The starting design is a 115-residue nanobody that lies against a largely helical surface of its target, a DUF1878 domain-containing protein from Bacilli. Nothing here has been measured: every structure and every effect is a prediction.

Target: MLRLKSEELITLLYHLSIMRKPFKKGIKKKHSKAEVKDFVATYQSILDKLEEVDQEAELHEINLENDEIELLRSFLPWYIGELEAEINEEQQQGLDILKTINHMLLIPA

Starting nanobody: QVQLQESGGGLVQAGGSLRLSCAASGSVQNFSLMTWYRQAPGKQREWVATMTRKGLEFYASSVEGRFTLSRDNAKNTVYLQMNSLKPEDTAVYYCNLFDESSQYWGQGTQVTVSS

This is the structural model for those sequences.
């Protein structure tokens, strides 16, 4: 169970949204067509769940499946590293929030 | 090619209202996210509000209940209605649009709230 405040939810949704196509392009270099299809579906399921929330809630509860959690645990450390290395600071929006979310995912339930 | 132009900023007394506009030029078909950010002098840019593709609206706690997003599809424009303005709302306000492939930024519009 991932529990996010509105700014955290929007930050995650924003970055996953902008990286959807680059993510697919990147995994196509390393994986079979069937594996790519599964990863893309898992990625999209996460995006859909972030938009299936009660906008009036102060704390959003996102019920992620195990494969969705594992995808995020692989994606976020890599992406945080890319943002920290980015020369163009416009691409670093919400970096501290992404680090917070990454820590949430590393903590056992 | 999409270009965003913010307008509607200006000088207003505390307690007053302004409506910011973010007009998208070019062929804007669908946006996934429309976000307002603001940046005060000497501070980091902060998130203000976001409208999602499904029409969900999220607001920073500092503006909740005072600011309202809306959209006019015929004019391809998103608005930020700002009521009960406070001096701490003084900032340059930036619009950001993501259309599932690219993100776009406007140039910003200055809002100054005098006490």
């Amino acid at each position: 169970m991932l529990r996010l405040k509105s700014e955290e939810l929007i930050t995650l949704l924003y970055h996953l949204s902008i990286m959807r196509k680059p993510f697919k392009k990147g995994i196509k270099k390393k994986h079979s067509k069937a594996e790519v299809k599964d990863f893309v579906a898992t990625y999209q399921s996460i995006l859909d769940k972030l938009e299936e929330v009660d906008q009036e809630a102060e704390l959003h509860e996102i019920n992620l499946e195990n494969d969705e959690i594992e995808l995020l645990r692989s994606f976020l450390p890599w992406y945080i590293g890319e943002l920290e290395a980015e020369i163009n600071e416009e691409q670093q929006q919400g970096l501290d929030i992404l680090k917070t979310i990454n820590h949430m995912l590393l903590i056992p339930a | 090619q999409v270009q965003l132009q913010e307008s509607g900023g200006g000088l207003v007394q505390a307690g007053g209202s302004l409506r910011l506009s973010c007009a998208a030029s070019g062929s804007v078909q669908n946006f996934s996210l429309m976000t307002w950010y603001r940046q005060a002098p000497g501070k980091q840019r902060e998130w203000v509000a976001t409208m999602t593709r499904k029409g969900l609206e999220f607001y920073a706690s500092s503006v909740e209940g005072r600011f309202t997003l809306s959209r006019d599809n015929a004019k391809n424009t998103v608005y930020l209605q700002m009521n009960s303005l406070k001096p701490e709302d003084t900032a340059v306000y930036y619009c950001n649009l993501f259309d599932e492939s690219s993100q776009y930024w406007g140039q910003g519009t200055q809002v100054t709230v005098s006490s």

Residues are numbered sequentially along each chain, not by an antibody scheme. The nanobody's framework Trp47 and CDR2 residues Thr50 and Phe58 gather around the target's Ile10, while Leu33 in CDR1 rests on the target's Leu13 and Tyr14. The rest of CDR2 meets the target around Glu51 and Gln55, and CDR3 runs along the target's helix from Tyr14 to Lys21.

Each round mutates the reference, meaning the best nanobody so far, and is judged against it.

Problem: Should the Leu33→Tyr/Leu56→Val/Glu57→Asp variant bind better or worse than the reference?

Solution: Worse, by prediction. Tyr33 gains a hydrogen bond to target Glu51 but leaves target Tyr14, and the shorter Val56 no longer reaches Glu51. Asp57 keeps the backbone hydrogen bond to target Gln55. Lost packing may outweigh the new bond.

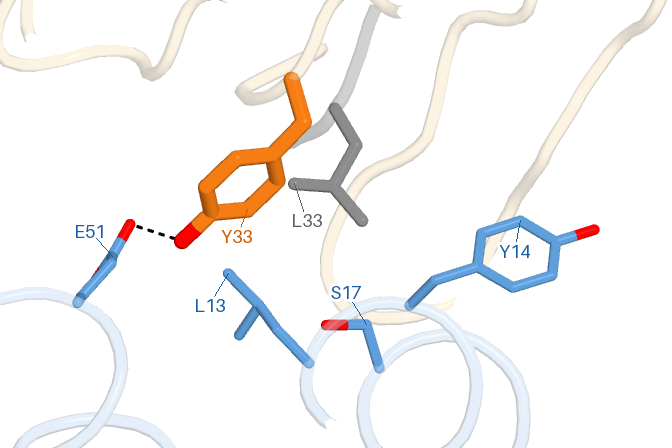
Leu33→Tyr near target Leu13, Tyr14 and Glu51, with the old side chain gray, the new one orange and target residues blue. Dashes in these pictures mark polar contacts in a single prediction; only those that persist from model to model count as bonds in the text.

Problem: What is the predicted effect of Lys54→Arg/Glu57→Ile/Ser102→Arg on binding?

Solution: Positive, and this becomes the reference. Where Lys54 only packed on target Glu51, Arg54 adds a backbone hydrogen bond to it and a salt bridge to target Glu52. Ile57 keeps the backbone bond to target Gln55, and position 102 still makes no steady contact. The three mutations share the credit.

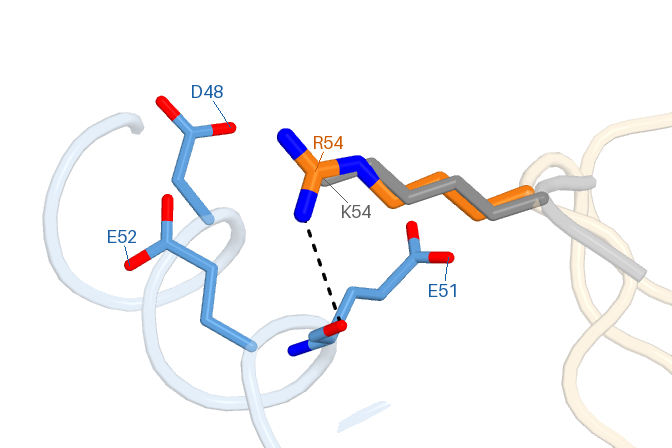
Lys54→Arg near target Asp48, Glu51 and Glu52.

Problem: What does Leu33→Tyr/Leu56→Phe/Phe58→Ile do to predicted affinity?

Solution: It lowers it. Tyr33 again trades target Tyr14 for Glu51, and Phe56 shifts from target Glu51 toward Val53. Phe58 spanned target Ile10, Val53, Gln55 and His60, but Ile58 reaches only Val53, suggesting that this patch suits a broad ring.

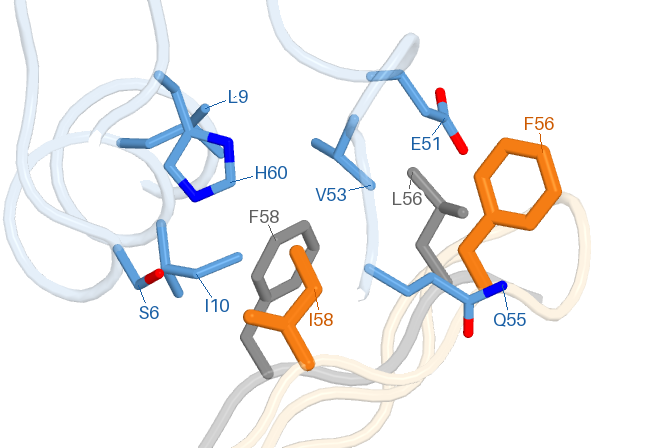
Phe58→Ile and Leu56→Phe near target Ile10, Val53, Gln55 and His60.

Problem: How should the Thr52→Ser/Arg53→Ser/Phe98→Leu variant bind compared with the reference?

Solution: About the same, by prediction, so the reference stays. Ser52 preserves the hydroxyl's hydrogen bond to target Glu51, while Ser53 gives up the salt bridge to it. Leu98 still covers target Ser17 and Ile18 and adds Tyr14. The lost bridge is apparently dispensable or compensated.

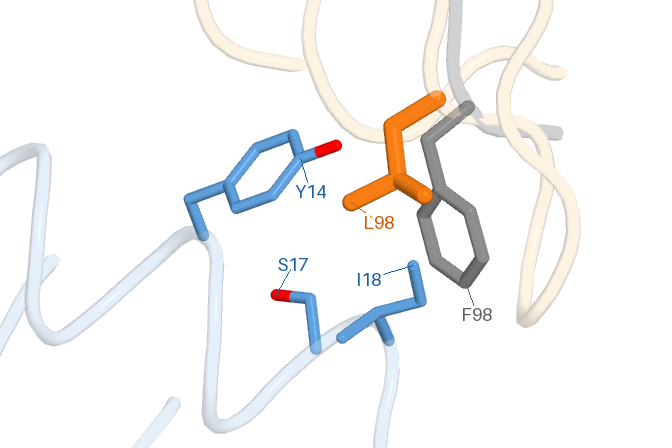
Phe98→Leu near target Tyr14, Ser17 and Ile18.

Problem: What is the expected effect of Leu56→Ser/Asn96→Asp/Phe98→Gly on binding?

Solution: Negative. Ser56 and Gly98 only graze the target where their predecessors packed against it. Asp96 gains a hydrogen bond to target Tyr14, and the nanobody's Glu100 forms a backbone bond with target Lys21, but these gains evidently fall short.

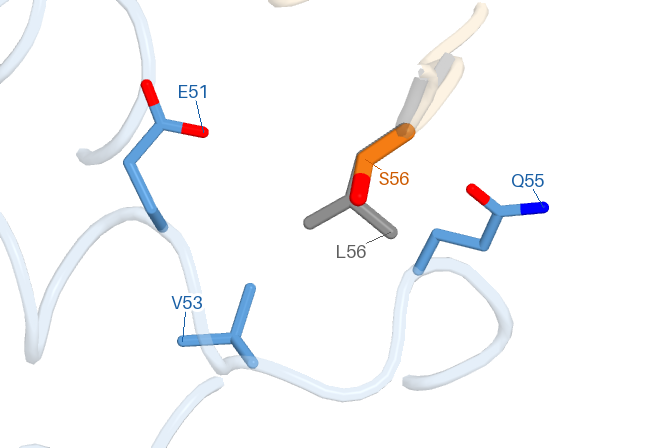
Leu56→Ser near target Glu51, Val53 and Gln55.

Problem: What does Leu33→Gln/Arg53→Gln/Phe58→Trp do to modelled affinity?

Solution: It lowers it sharply. The model cannot place this variant reliably, so there are no new contacts to read. Two hydrophobic contact residues and a salt-bridging arginine change together, and their effects cannot be separated.

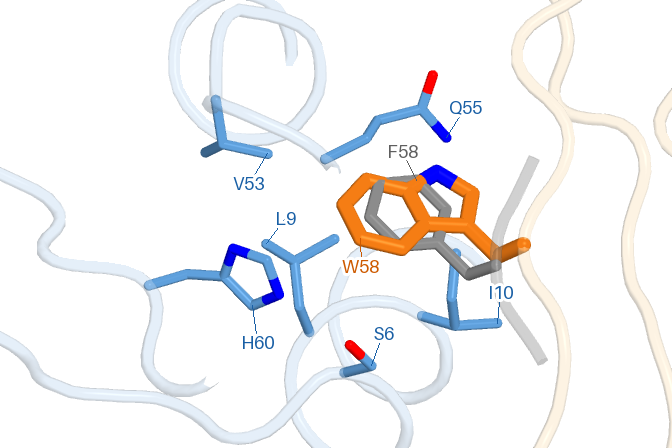
Phe58→Trp near target Ile10, Val53, Gln55 and His60.

Problem: Should the Thr52→Arg/Leu56→Met/Glu100→Gln variant bind better or worse than the reference?

Solution: Far worse, by prediction. Arg52 bonds to the backbone of target Glu51, Met56 leaves target Glu51 and Gln55 for Asp54, and neutral Gln100 loses the salt bridge to target Arg20. The nanobody's Leu33 and Trp47 also lose target Leu13 and Ile10, respectively, suggesting a wider disturbance of the fit.

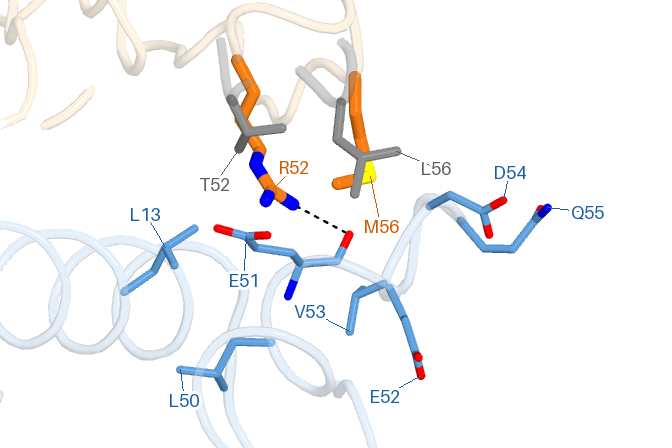
Thr52→Arg and Leu56→Met near target Glu51, Asp54 and Gln55.

Problem: What is the predicted effect of Arg54→Lys/Glu100→Asp/Gln103→Ser on binding?

Solution: Neutral, so the reference stays. All three new side chains merely brush the target, giving up salt bridges to its Glu52 and Arg20 and a hydrogen bond to its Tyr14. The contacts do not explain why this costs so little.

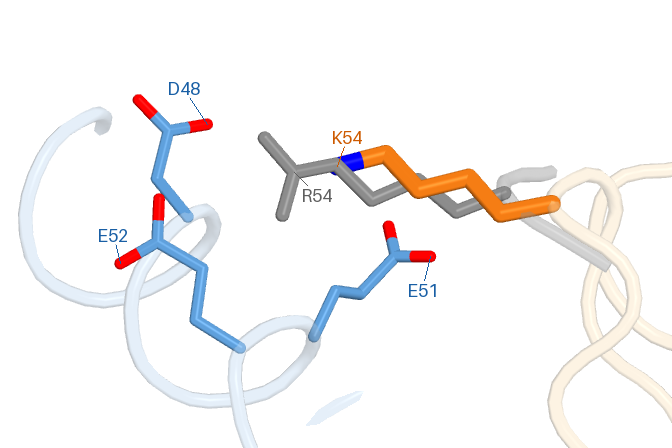
Arg54→Lys near target Asp48, Glu51 and Glu52.

Problem: What does Arg53→Lys/Gly55→Asn/Asn96→Asp do to predicted affinity?

Solution: It leaves it about unchanged, and the reference stays. Lys53 drops the salt bridge to target Glu51, while Asp96 gains a hydrogen bond and packing with target Tyr14. Position 55 stays marginal. The gain and loss may cancel.

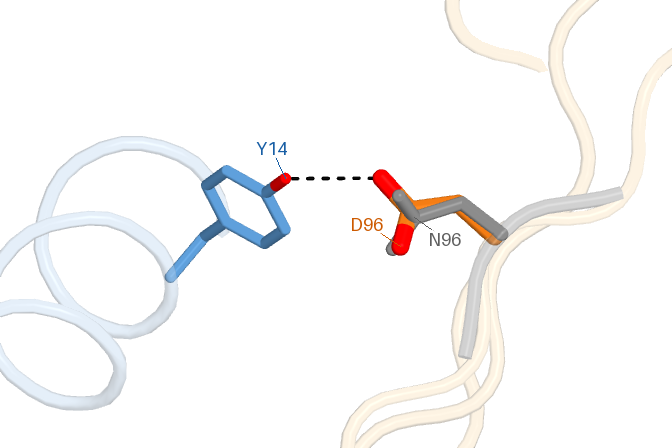
Asn96→Asp near target Tyr14.

Problem: How should the Thr52→Asp/Arg53→Lys/Phe98→Trp variant bind compared with the reference?

Solution: Far worse, by prediction, and no dependable pose emerges. Lys53 was tolerated in the previous round, which points toward the other two mutations. Asp52 would put a negative charge beside target Glu51, and Trp98 may crowd the target's helix.

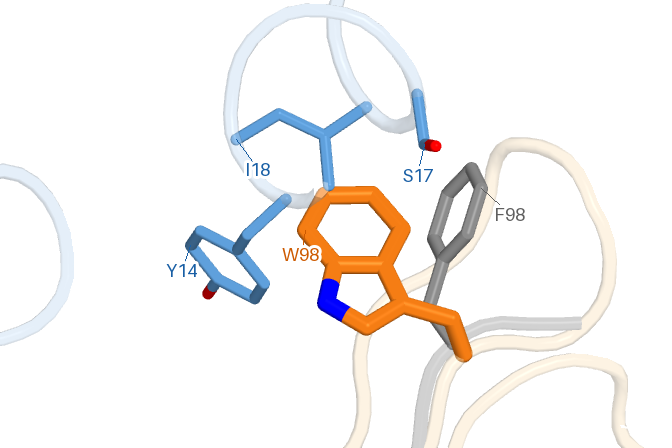
Phe98→Trp near target Tyr14, Ser17 and Ile18, with the variant laid onto the earlier design's pose.

Problem: What is the expected effect of Arg54→Asn/Leu56→Val/Phe98→Trp on binding?

Solution: Strongly negative. Asn54 hydrogen-bonds to target Glu51 but loses the bridge to Glu52, and Val56 again falls short of Glu51. Trp98 covers the same target residues as phenylalanine. The nanobody's Thr52 and Ser101 lose their hydrogen bonds too, so the damage looks spread across both loops.

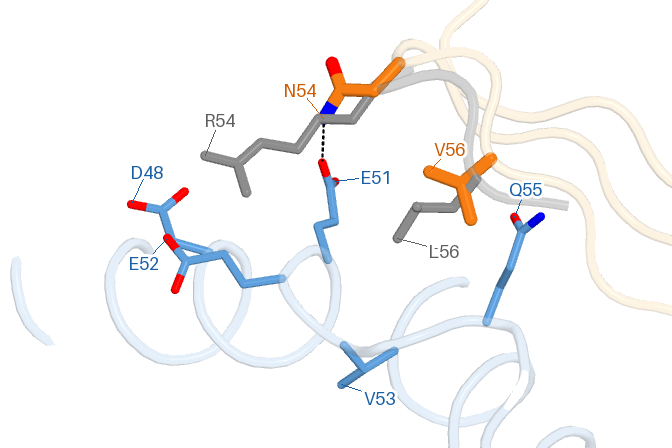
Arg54→Asn and Leu56→Val near target Glu51, Glu52 and Gln55.

Problem: What does Asp99→Thr do to modelled affinity?

Solution: It lowers it. Neither side chain holds a steady target contact, yet the nanobody's Ser101 loses its hydrogen bond to target Lys21. The effect may be indirect, through the shape of this version of CDR3.

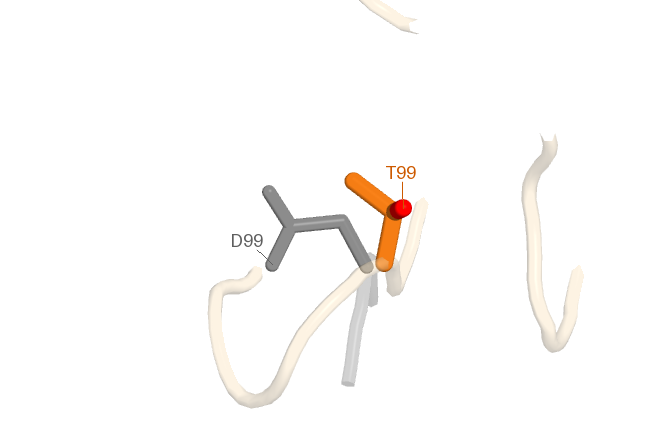
Asp99→Thr, with no target residue close enough to be drawn.

Problem: Should the Phe98→Ala variant bind better or worse than the reference?

Solution: Better, by prediction, and it becomes the reference. Ala98 gives up target Ser17 and Ile18 and packs on Tyr14. The nanobody's Ser101 loses its bond to target Lys21, but Glu100 now packs on target Arg20 and Lys21 and bonds backbone to backbone with Lys21. Removing the ring seems to let CDR3 settle against the helix. Gly98 came with the same backbone bond, so that variant may have suffered from its other mutations or from glycine's flexibility.

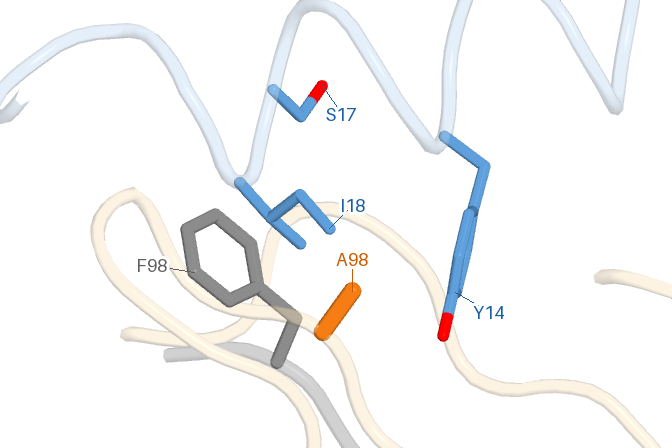
Phe98→Ala near target Tyr14, Ser17 and Ile18.

Problem: What is the predicted effect of Phe31→Ile/Glu100→Asp/Gln103→Ser on binding?

Solution: Positive, and all three carry forward. Asp100 keeps the glutamate's contacts and adds a salt bridge to target Lys21. Ser103 keeps the hydrogen bond and packing with target Tyr14, and position 31 still has no steady contact. Asp100 and Ser103 hardly reached the target in round 8, so Ala98 may have brought them within range, though Ile31 could also contribute.

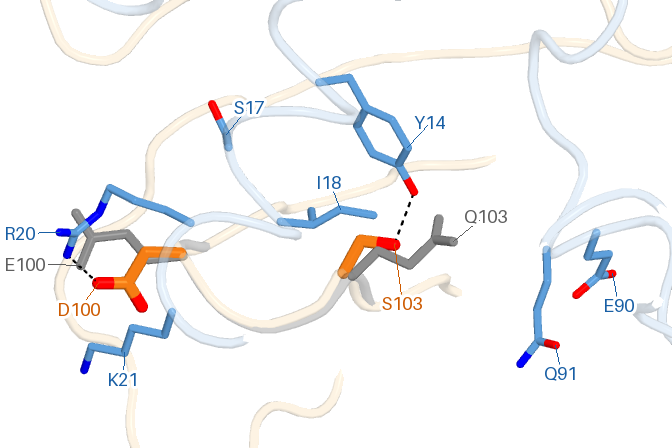
Glu100→Asp and Gln103→Ser near target Tyr14, Arg20 and Lys21.

Problem: What does Arg54→Lys do to predicted affinity?

Solution: It leaves it about unchanged, and Arg54 stays. In this reference, arginine bridges to target Asp48 and Glu52. Lysine loses both bridges but keeps its packing and backbone bond with target Glu51. The bridges therefore seem to add little, as is common for charges exposed to water.

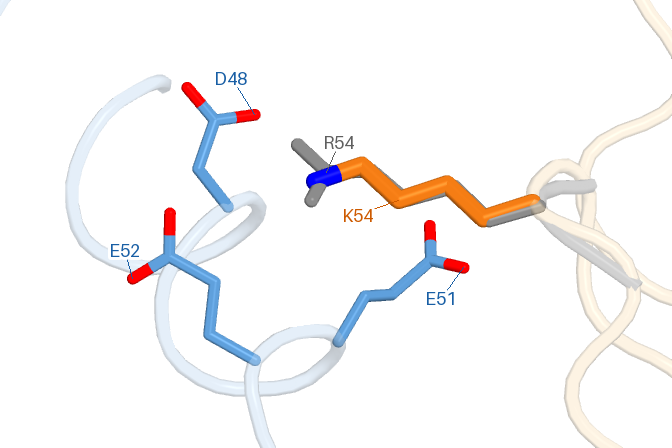
Arg54→Lys near target Asp48, Glu51 and Glu52.

Problem: How should the Thr50→Ile/Arg54→His/Asn96→Val variant bind compared with the reference?

Solution: Far worse, by prediction. His54 retains only packing on target Glu51, and position 96 stays marginal. Ile50 still meets target Ile10, but the nanobody's Trp47 and Phe58 lose target Ser6, and Phe58 also loses His60. The extra bulk at 50 may displace them, though this round cannot isolate it.

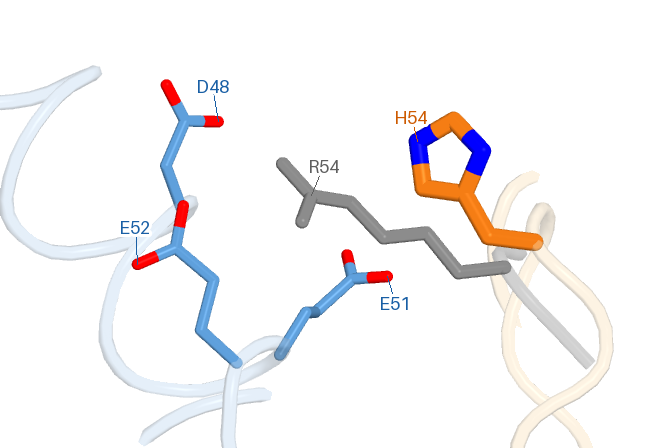
Arg54→His near target Asp48, Glu51 and Glu52.

Problem: What is the expected effect of Phe58→Tyr/Asp99→Pro/Ser101→Tyr on binding?

Solution: Negative. Tyr58 picks up target Leu9 but loses Ser6, Val53 and His60, perhaps shifting to accommodate its hydroxyl. The nanobody's Thr52 and Arg54 lose their hydrogen bonds to target Glu51, though Arg54 gains a salt bridge there. Pro99 stays peripheral, and Tyr101 adds packing on target Lys21.

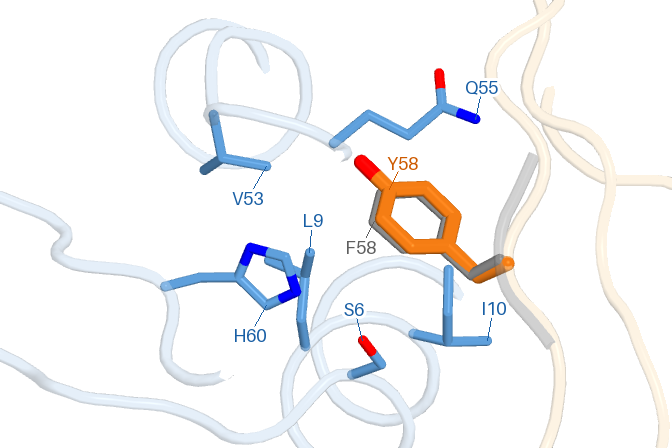
Phe58→Tyr near target Leu9, Ile10, Val53 and His60.

Problem: What does Met34→Ala/Arg54→Lys/Asp99→Thr do to modelled affinity?

Solution: It leaves it about unchanged, and the reference stays. Position 34 has no steady contact either way, and Lys54 again loses the bridges while holding target Glu51. Thr99 remains peripheral and is tolerated here, possibly because this reference already lacks the Ser101 hydrogen bond that it cost earlier.

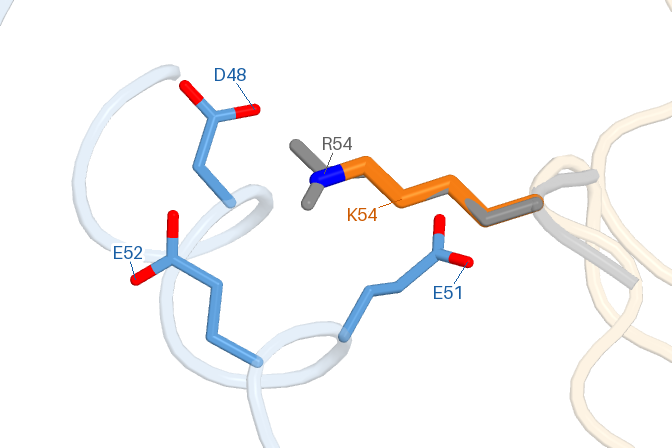
Arg54→Lys near target Asp48, Glu51 and Glu52.

The best design overall comes from round 14 and carries Phe31→Ile/Lys54→Arg/Glu57→Ile/Phe98→Ala/Glu100→Asp/Ser102→Arg/Gln103→Ser. It is predicted to bind far better than the start, with a confidently modelled interface, although its Glu64 sits near the like-charged target Glu56.

Final nanobody: QVQLQESGGGLVQAGGSLRLSCAASGSVQNISLMTWYRQAPGKQREWVATMTRRGLIFYASSVEGRFTLSRDNAKNTVYLQMNSLKPEDTAVYYCNLADDSRSYWGQGTQVTVSS

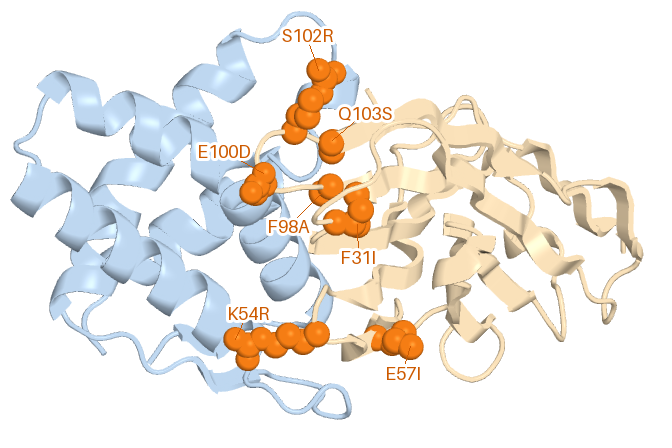
The whole final complex, with the target pale blue, the nanobody pale orange and side chains that differ from the start as orange spheres.

The predictions favor a preserved hydrophobic center: the nanobody's Trp47, Thr50 and Phe58 around target Ile10, Leu33 on target Leu13 and Tyr14, and Leu56 on target Glu51 and Gln55. Every variant that replaces Leu33, Thr50, Leu56 or Phe58 fares worse, though always with other mutations present.

Facing the target's acidic patch around Glu51, they favor a small hydroxyl side chain at nanobody position 52 and arginine or lysine at 54. Charged residues at 52, and asparagine or histidine at 54, appear only in much poorer variants.

In CDR3, they favor alanine at 98, the only gain traced to a single mutation, with an acidic residue at 100 facing target Arg20 and Lys21 and a hydrogen-bonding side chain at 103 for target Tyr14. They argue against tryptophan at 98, and against giving up established packing for an extra polar bond.